The target is the bacteriophage HK97-gp10 tail component from Actinomadura madurae.

Target sequence: MPAGIDRPFRTVRVHVQTKHAATDRTGPEVAADALQNWYDNRVRRGARVTPVGVGERGYGVTDKATYVVIVARVEVFDVHAKFRVSNAVVDVSARTHDQPGVEERAQVDGLAKRVAARLNSFG

Starting nanobody, numbered sequentially along the chain: QVQLQESGGGLVAAGGSLRLSCAASGNISSSYVMGWYRQAPGKERELVASIISGGGTLYADSVKGRFTISRDNAKNTVYLAMASLKPEDTAVYYCAATDLLRILLYGPGPGNYPYWGQGTQVTVSS

Predicted structure:
Amino acid sequence: MPAGIDRPFRTVRVHVQTKHAATDRTGPEVAADALQNWYDNRVRRGARVTPVGVGERGYGVTDKATYVVIVARVEVFDVHAKFRVSNAVVDVSARTHDQPGVEERAQVDGLAKRVAARLNSFG
Amino acid sequence: QVQLQESGGGLVAAGGSLRLSCAASGNISSSYVMGWYRQAPGKERELVASIISGGGTLYADSVKGRFTISRDNAKNTVYLAMASLKPEDTAVYYCAATDLLRILLYGPGPGNYPYWGQGTQVTVSS
Repeated sequence: MPAGIDRPFRTVRVHVQTKHAATDRTGPEVAADALQNWYDNRVRRGARVTPVGVGERGYGVTDKATYVVIVARVEVFDVHAKFRVSNAVVDVSARTHDQPGVEERAQVDGLAKRVAARLNSFG
Repeated sequence: QVQLQESGGGLVAAGGSLRLSCAASGNISSSYVMGWYRQAPGKERELVASIISGGGTLYADSVKGRFTISRDNAKNTVYLAMASLKPEDTAVYYCAATDLLRILLYGPGPGNYPYWGQGTQVTVSS
């Protein structure tokens, strides 16, 4: 587990998608549009998406899913911080089976800040 | 897996220049970070410079302005151009490679690099 990520989390993921310039848009502008479109889509579907101070623009969301495994129902929660650094849209997430609260949110946001700093250090 | 081969080390006078090369073979992803570490006698291995496939670079403070890392993606080769060399640059220089996602999650420490070359000696005489 990365530093600053503890119980109840057992898994962490990072996903990075870089955006290339288009005819009349820079890479960072394309990335900003992609993040805005994601935000708009999630809010339209009823998600509670909150701003977080990560990257040039960042958002937090918690996703709940229920799986049926044999004869049991398993609930999982994915705590996300999704943000932009230059032309990259980044999603840092951690999974727990327990209802996440403010401490769990803070752990994921803290890791996301470190990920953003590390990515940004490649000047 | 990934195999790394360094070349270009040697003996050089202070103020001189050298260029190190590291050729990578095997399954190199577009998200690999490649870089140079160095180890002087009696000291810990330290980061010198690293580069991501998109061209972004990171340097140790002690080499900024004197060393330049670059990458030829077609040849899977990373270069370290060293200028204004000082006796304190004397070390074995190692090429290393890892996945960018590993560096982002865990940081740039040498323990997060699974692939290493065998090293090339650089000696700077006063």

Every structure here, and every gain, loss or tie in binding, was computed rather than measured.

The first design, L104P in the binder's CDR3, was predicted to bind much more weakly than the starting nanobody. Leu104 had packed against Val115, Arg118 and Leu119 on a target helix, and its backbone had hydrogen-bonded to Arg118. With proline, no reliable binding pose emerged. Its ring reaches less far and constrains the backbone, so both interactions may have suffered.

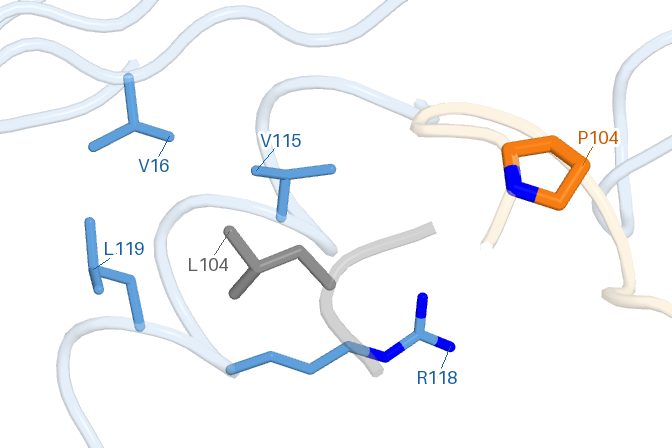
L104P overlaid on the earlier pose near Val115, Arg118 and Leu119, with the old side chain gray, the new one orange and target residues blue. Dashes in these pictures mark polar contacts in a single prediction; only those that persist from model to model count as bonds in the text.

L104D went up against the starting design next, and the predicted advantage lay heavily with the original. Again the complex could not be modelled with confidence. Aspartate could in principle pair with the target's Arg118, but replacing leucine probably meant pushing a charge against the greasy Val115 and Leu119.

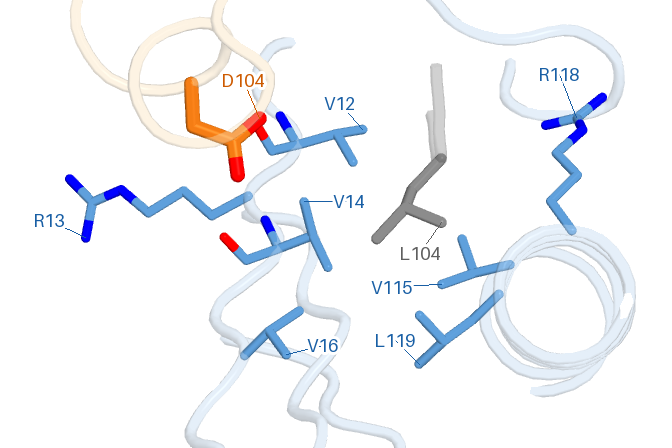
L104D overlaid on the earlier pose near the target's Val14, Val115, Arg118 and Leu119.

With Y106L, also in CDR3, the binder's modelled hold was neither tighter nor looser. Tyrosine had rested on Met1 and Pro2 at the target's N-terminus, while leucine kept only Pro2. The aromatic ring and its contact with Met1 therefore looked dispensable. The starting design remained the current lead.

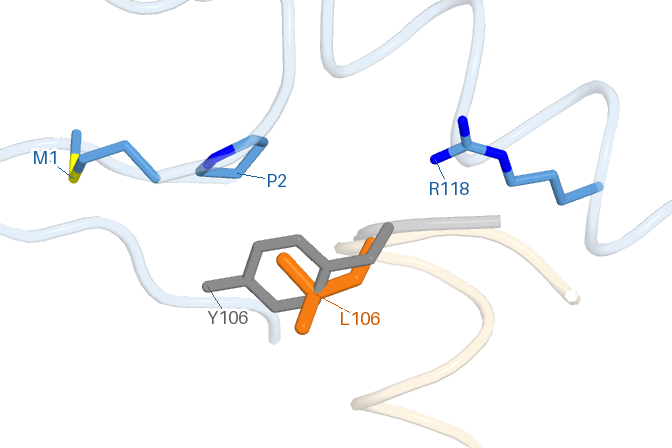
Y106L with the target's Met1, Pro2 and Arg118.

The L105E variant was a far weaker predicted binder than the current lead. Leu105 had nestled against the target's Pro2 and Val14, with a backbone hydrogen bond to Arg118, whereas glutamate left the pose uncertain. Shedding water from a carboxylate is costly, and these nonpolar neighbors likely offered little in return.

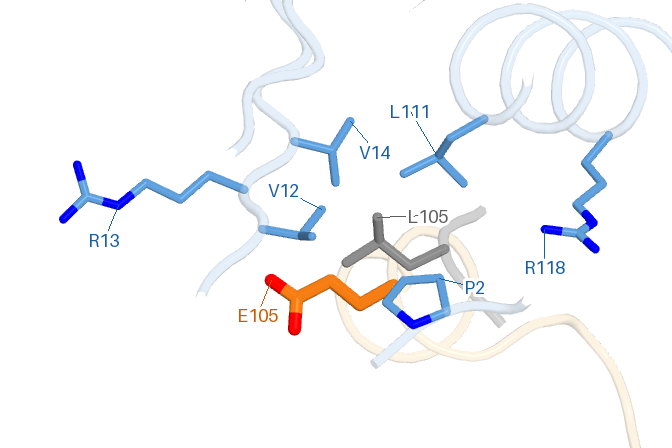
L105E overlaid on the earlier pose near the target's Pro2, Val12, Val14 and Arg118.

Between S50E, in CDR2, and the current lead, the prediction favored the variant. Serine had only grazed the target's Phe122. The longer glutamate packed against it, although the binder's Val33 lost its own contact with that residue. The benefit plausibly came from reach, since glutamate has methylene groups that can lie against a ring. This design became the current lead.

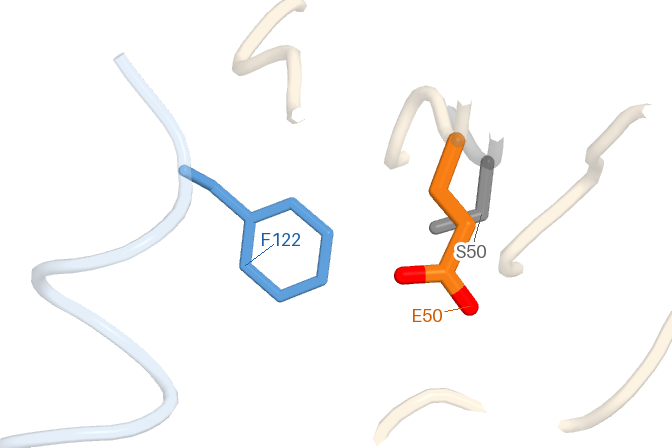
S50E beside the target's Phe122.

The CDR3 mutation G107Y loosened the computed hold considerably. Glycine had brushed the target's Arg118, and tyrosine found no lasting contact. Elsewhere, the binder's Glu50 gained a salt bridge to Arg118, Ile103 packed on Phe122 and Leu105 reached Leu111, but Leu104 and Leu105 lost their backbone hydrogen bonds to Arg118. Glycine may allow the loop shape those bonds need, and the new contacts apparently could not compensate.

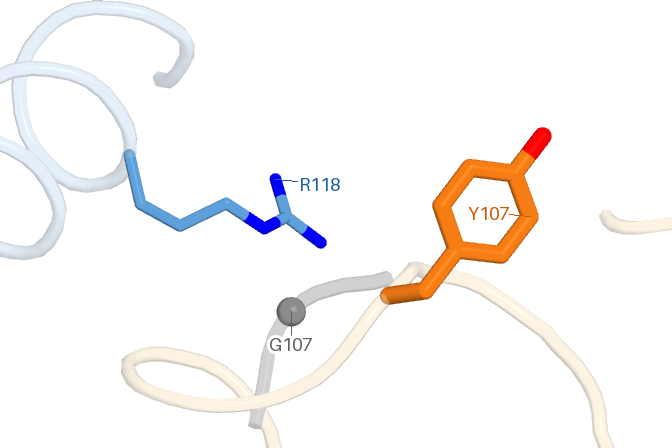
G107Y near the target's Arg118.

The I52T variant, altered in CDR2, was expected to bind about as well as the current lead. Isoleucine and threonine both packed on the target's Phe122. Both branch at the beta carbon, which may be why the smaller, more polar residue could stand in. The mutation was not kept.

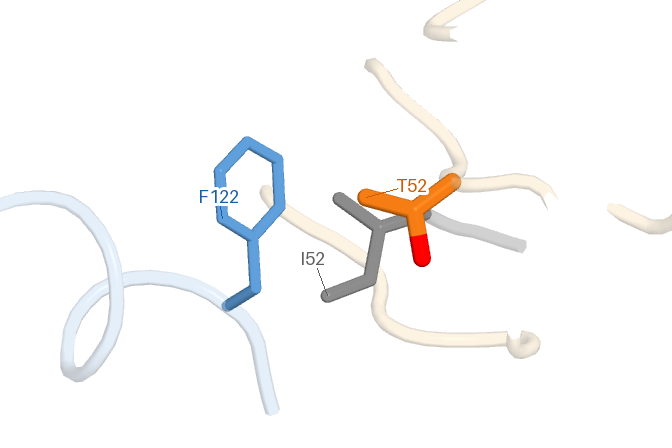
I52T beside the target's Phe122.

L58Y against the current lead was a predicted tie. This CDR2 leucine had touched the target's Ser121 and Phe122, and tyrosine retained just Phe122. Offering one aromatic ring to another brought no evident reward, so leucine stayed.

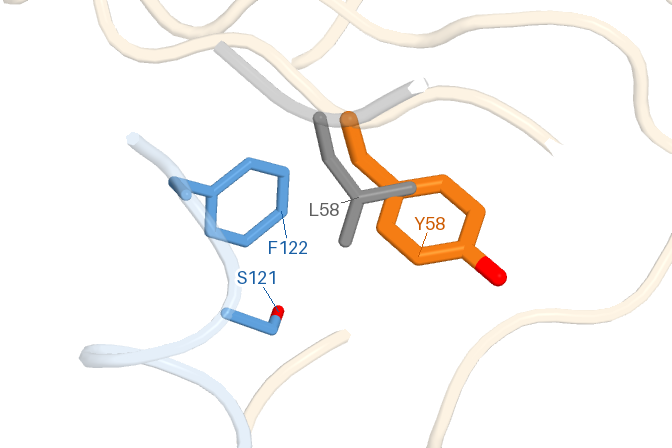
L58Y with the target's Ser121 and Phe122.

Introducing I103R in CDR3 tightened the modelled hold. Isoleucine had made only glancing contact with the target's Arg118. Arginine packed on Phe122, though it also brought its positive charge close to that of Arg118. Its long chain and flat guanidinium group suit an aromatic surface, and that packing may have outweighed the repulsion. The current lead now carried S50E and I103R.

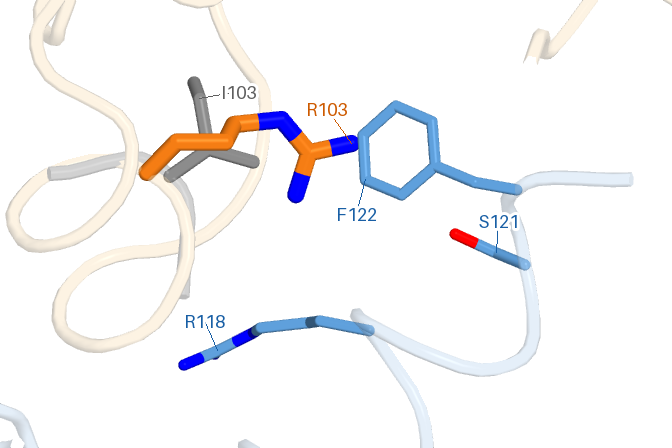
I103R among the target's Arg118, Ser121 and Phe122.

The Y106D variant was predicted to be a much weaker binder than the current lead. Aspartate gave up tyrosine's packing on the target's Met1 and Pro2 and scarcely reached Arg118. The pose shifted: the binder's Ile52 met Val16, Gly54 formed a backbone hydrogen bond with Thr18, and Leu101 met Pro2, while Leu105 left Val14. Since leucine had been tolerated at position 106, the likely requirement was a nonpolar surface against Pro2.

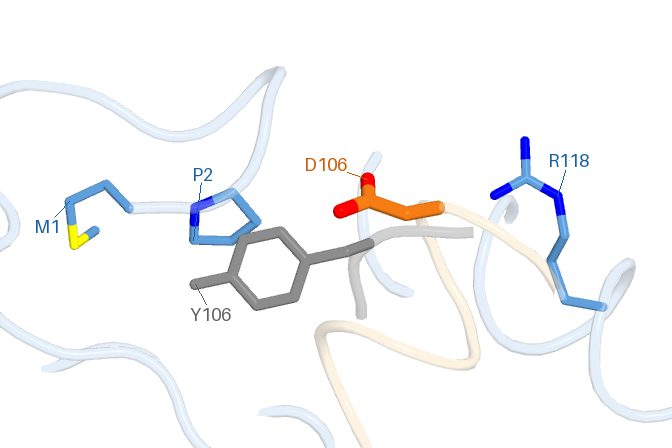
Y106D with the target's Met1, Pro2 and Arg118.

Comparing I52P with the current lead gave the lead a wide predicted advantage. Isoleucine had leaned on the target's Phe122, but the proline version had no dependable pose. Threonine had been accommodated here, so a smaller side chain alone seems an unlikely cause. More probably, proline's rigid ring and missing amide hydrogen disturbed the CDR2 backbone.

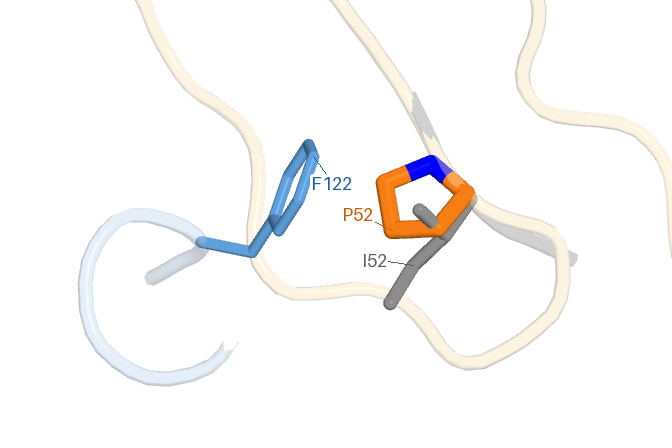
I52P overlaid on the earlier pose beside the target's Phe122.

After R103W, the computed hold was far looser. Tryptophan removed the like-charge pairing and packed on the target's Arg118 as well as Phe122, and the binder's Leu101 gained contact with Val16. These contacts do not explain the drop. A rigid, bulky ring may simply fit less comfortably than flexible arginine or smaller isoleucine.

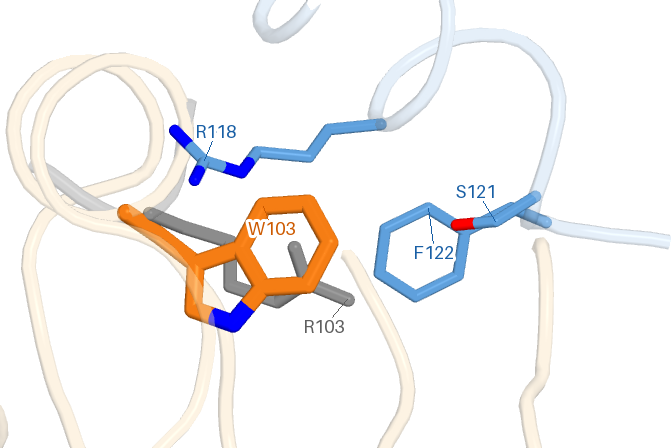
R103W among the target's Arg118, Ser121 and Phe122.

The L104Y variant came out as a much weaker predicted binder than the current lead. Leucine's seat on the target's Val115, Arg118 and Leu119 gave way to a complex with no trustworthy pose. Together with the proline and aspartate results, this suggests that the site selects for leucine's size and shape as well as its nonpolar character.

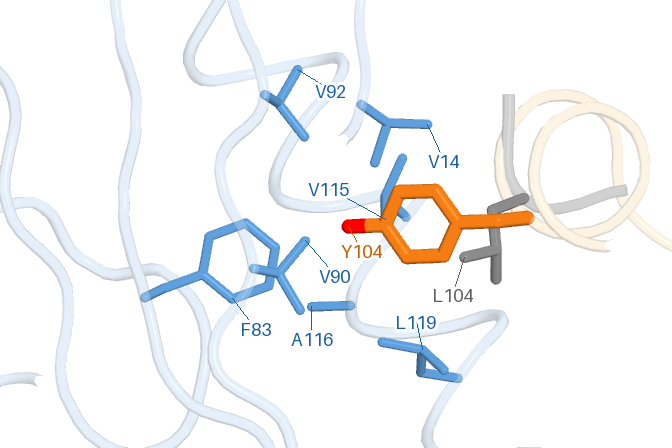
L104Y overlaid on the earlier pose near the target's Val14, Phe83, Val115 and Leu119.

G56V in CDR2 versus the current lead went strongly the lead's way in the prediction. Glycine had lightly touched Phe122 and Gly123 at the target's C-terminus, and with valine the binder could not be placed confidently. A branched side chain may have crowded the target or strained the loop, right beside the backbone hydrogen bond between the binder's Thr57 and Gly123.

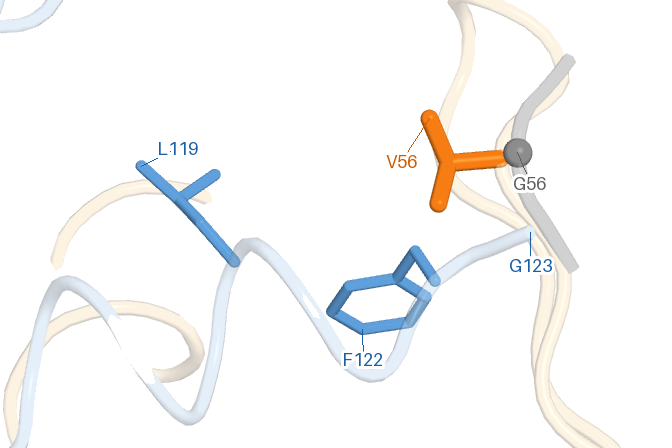
G56V overlaid on the earlier pose near the target's Leu119, Phe122 and Gly123.

The CDR3 mutation L101A made the predicted grip firmer. Alanine still packed on the target's Val14, as leucine had, while the binder's Leu100 gained Val16 and Leu105 gained Val12. Trimming the side chain may have let the loop settle more closely along this valine-rich strand. L101A joined S50E and I103R in the current lead.

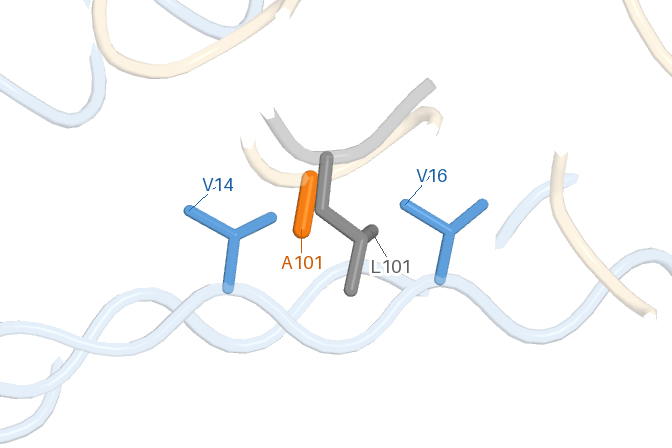
L101A with the target's Val14 and Val16.

Tried on this updated background, the I52T variant was no different from the current lead in expected binding. Threonine again preserved the packing on the target's Phe122, and this time the binder's Val33 regained contact with it too. That addition brought no clear benefit, and isoleucine was retained.

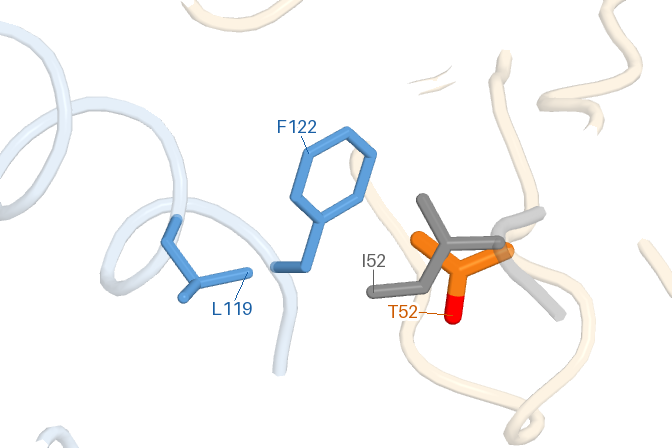
I52T with the target's Leu119 and Phe122.

G54N in CDR2 and the current lead finished level in predicted binding. Glycine had no consistent target contact, and asparagine merely skimmed the target's Thr18 and Asn87. The position probably sits at the rim of the interface, where a small polar group costs and earns little. The mutation was left out.

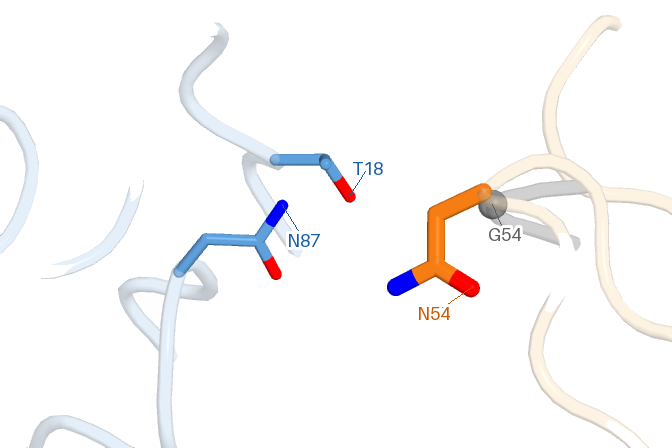
G54N near the target's Thr18 and Asn87.

The best design overall combined S50E, L101A and I103R. It had a confidently modelled interface and was predicted to bind far better than the starting nanobody.

Final sequence: QVQLQESGGGLVAAGGSLRLSCAASGNISSSYVMGWYRQAPGKERELVAEIISGGGTLYADSVKGRFTISRDNAKNTVYLAMASLKPEDTAVYYCAATDLARRLLYGPGPGNYPYWGQGTQVTVSS

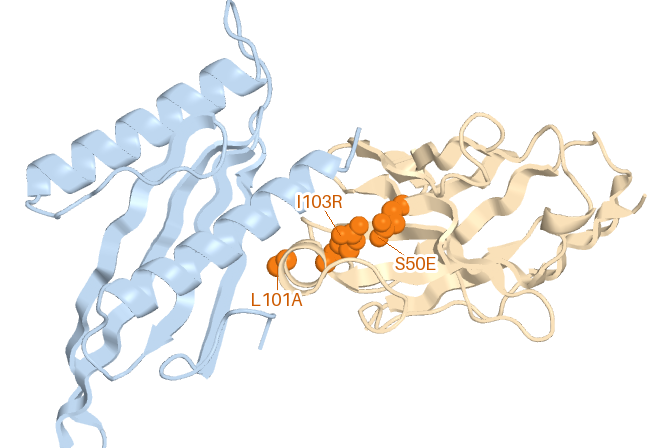
The final complex, with the target pale blue, the binder pale orange and the side chains that differ from the start as orange spheres.

Against this target, the predictions favor a well-fitted, mostly nonpolar CDR3. Leucine suits binder position 104, against the target's Val115, Arg118 and Leu119, and position 105, against Pro2, Val12, Val14 and Leu111, with both backbones hydrogen-bonded to Arg118. A small alanine at 101 covers Val14 and appears to let Leu100 reach Val16. Position 106 can take tyrosine or leucine against Pro2.

The other focus is the target's Phe122. The models favor long, flexible side chains beside it, glutamate at binder position 50 and arginine at 103. They accept isoleucine or threonine at 52 and leucine or tyrosine at 58, while the binder's Thr57 pairs its backbone with the target's Gly123.

The predictions argue against acidic residues at binder positions 104 to 106, proline at 52 or 104, large aromatic rings at 103 or 104, and bulky replacements for Gly56 or Gly107. They favor preserving loop shape and the backbone bonds to the target's Arg118 over simply adding contacts.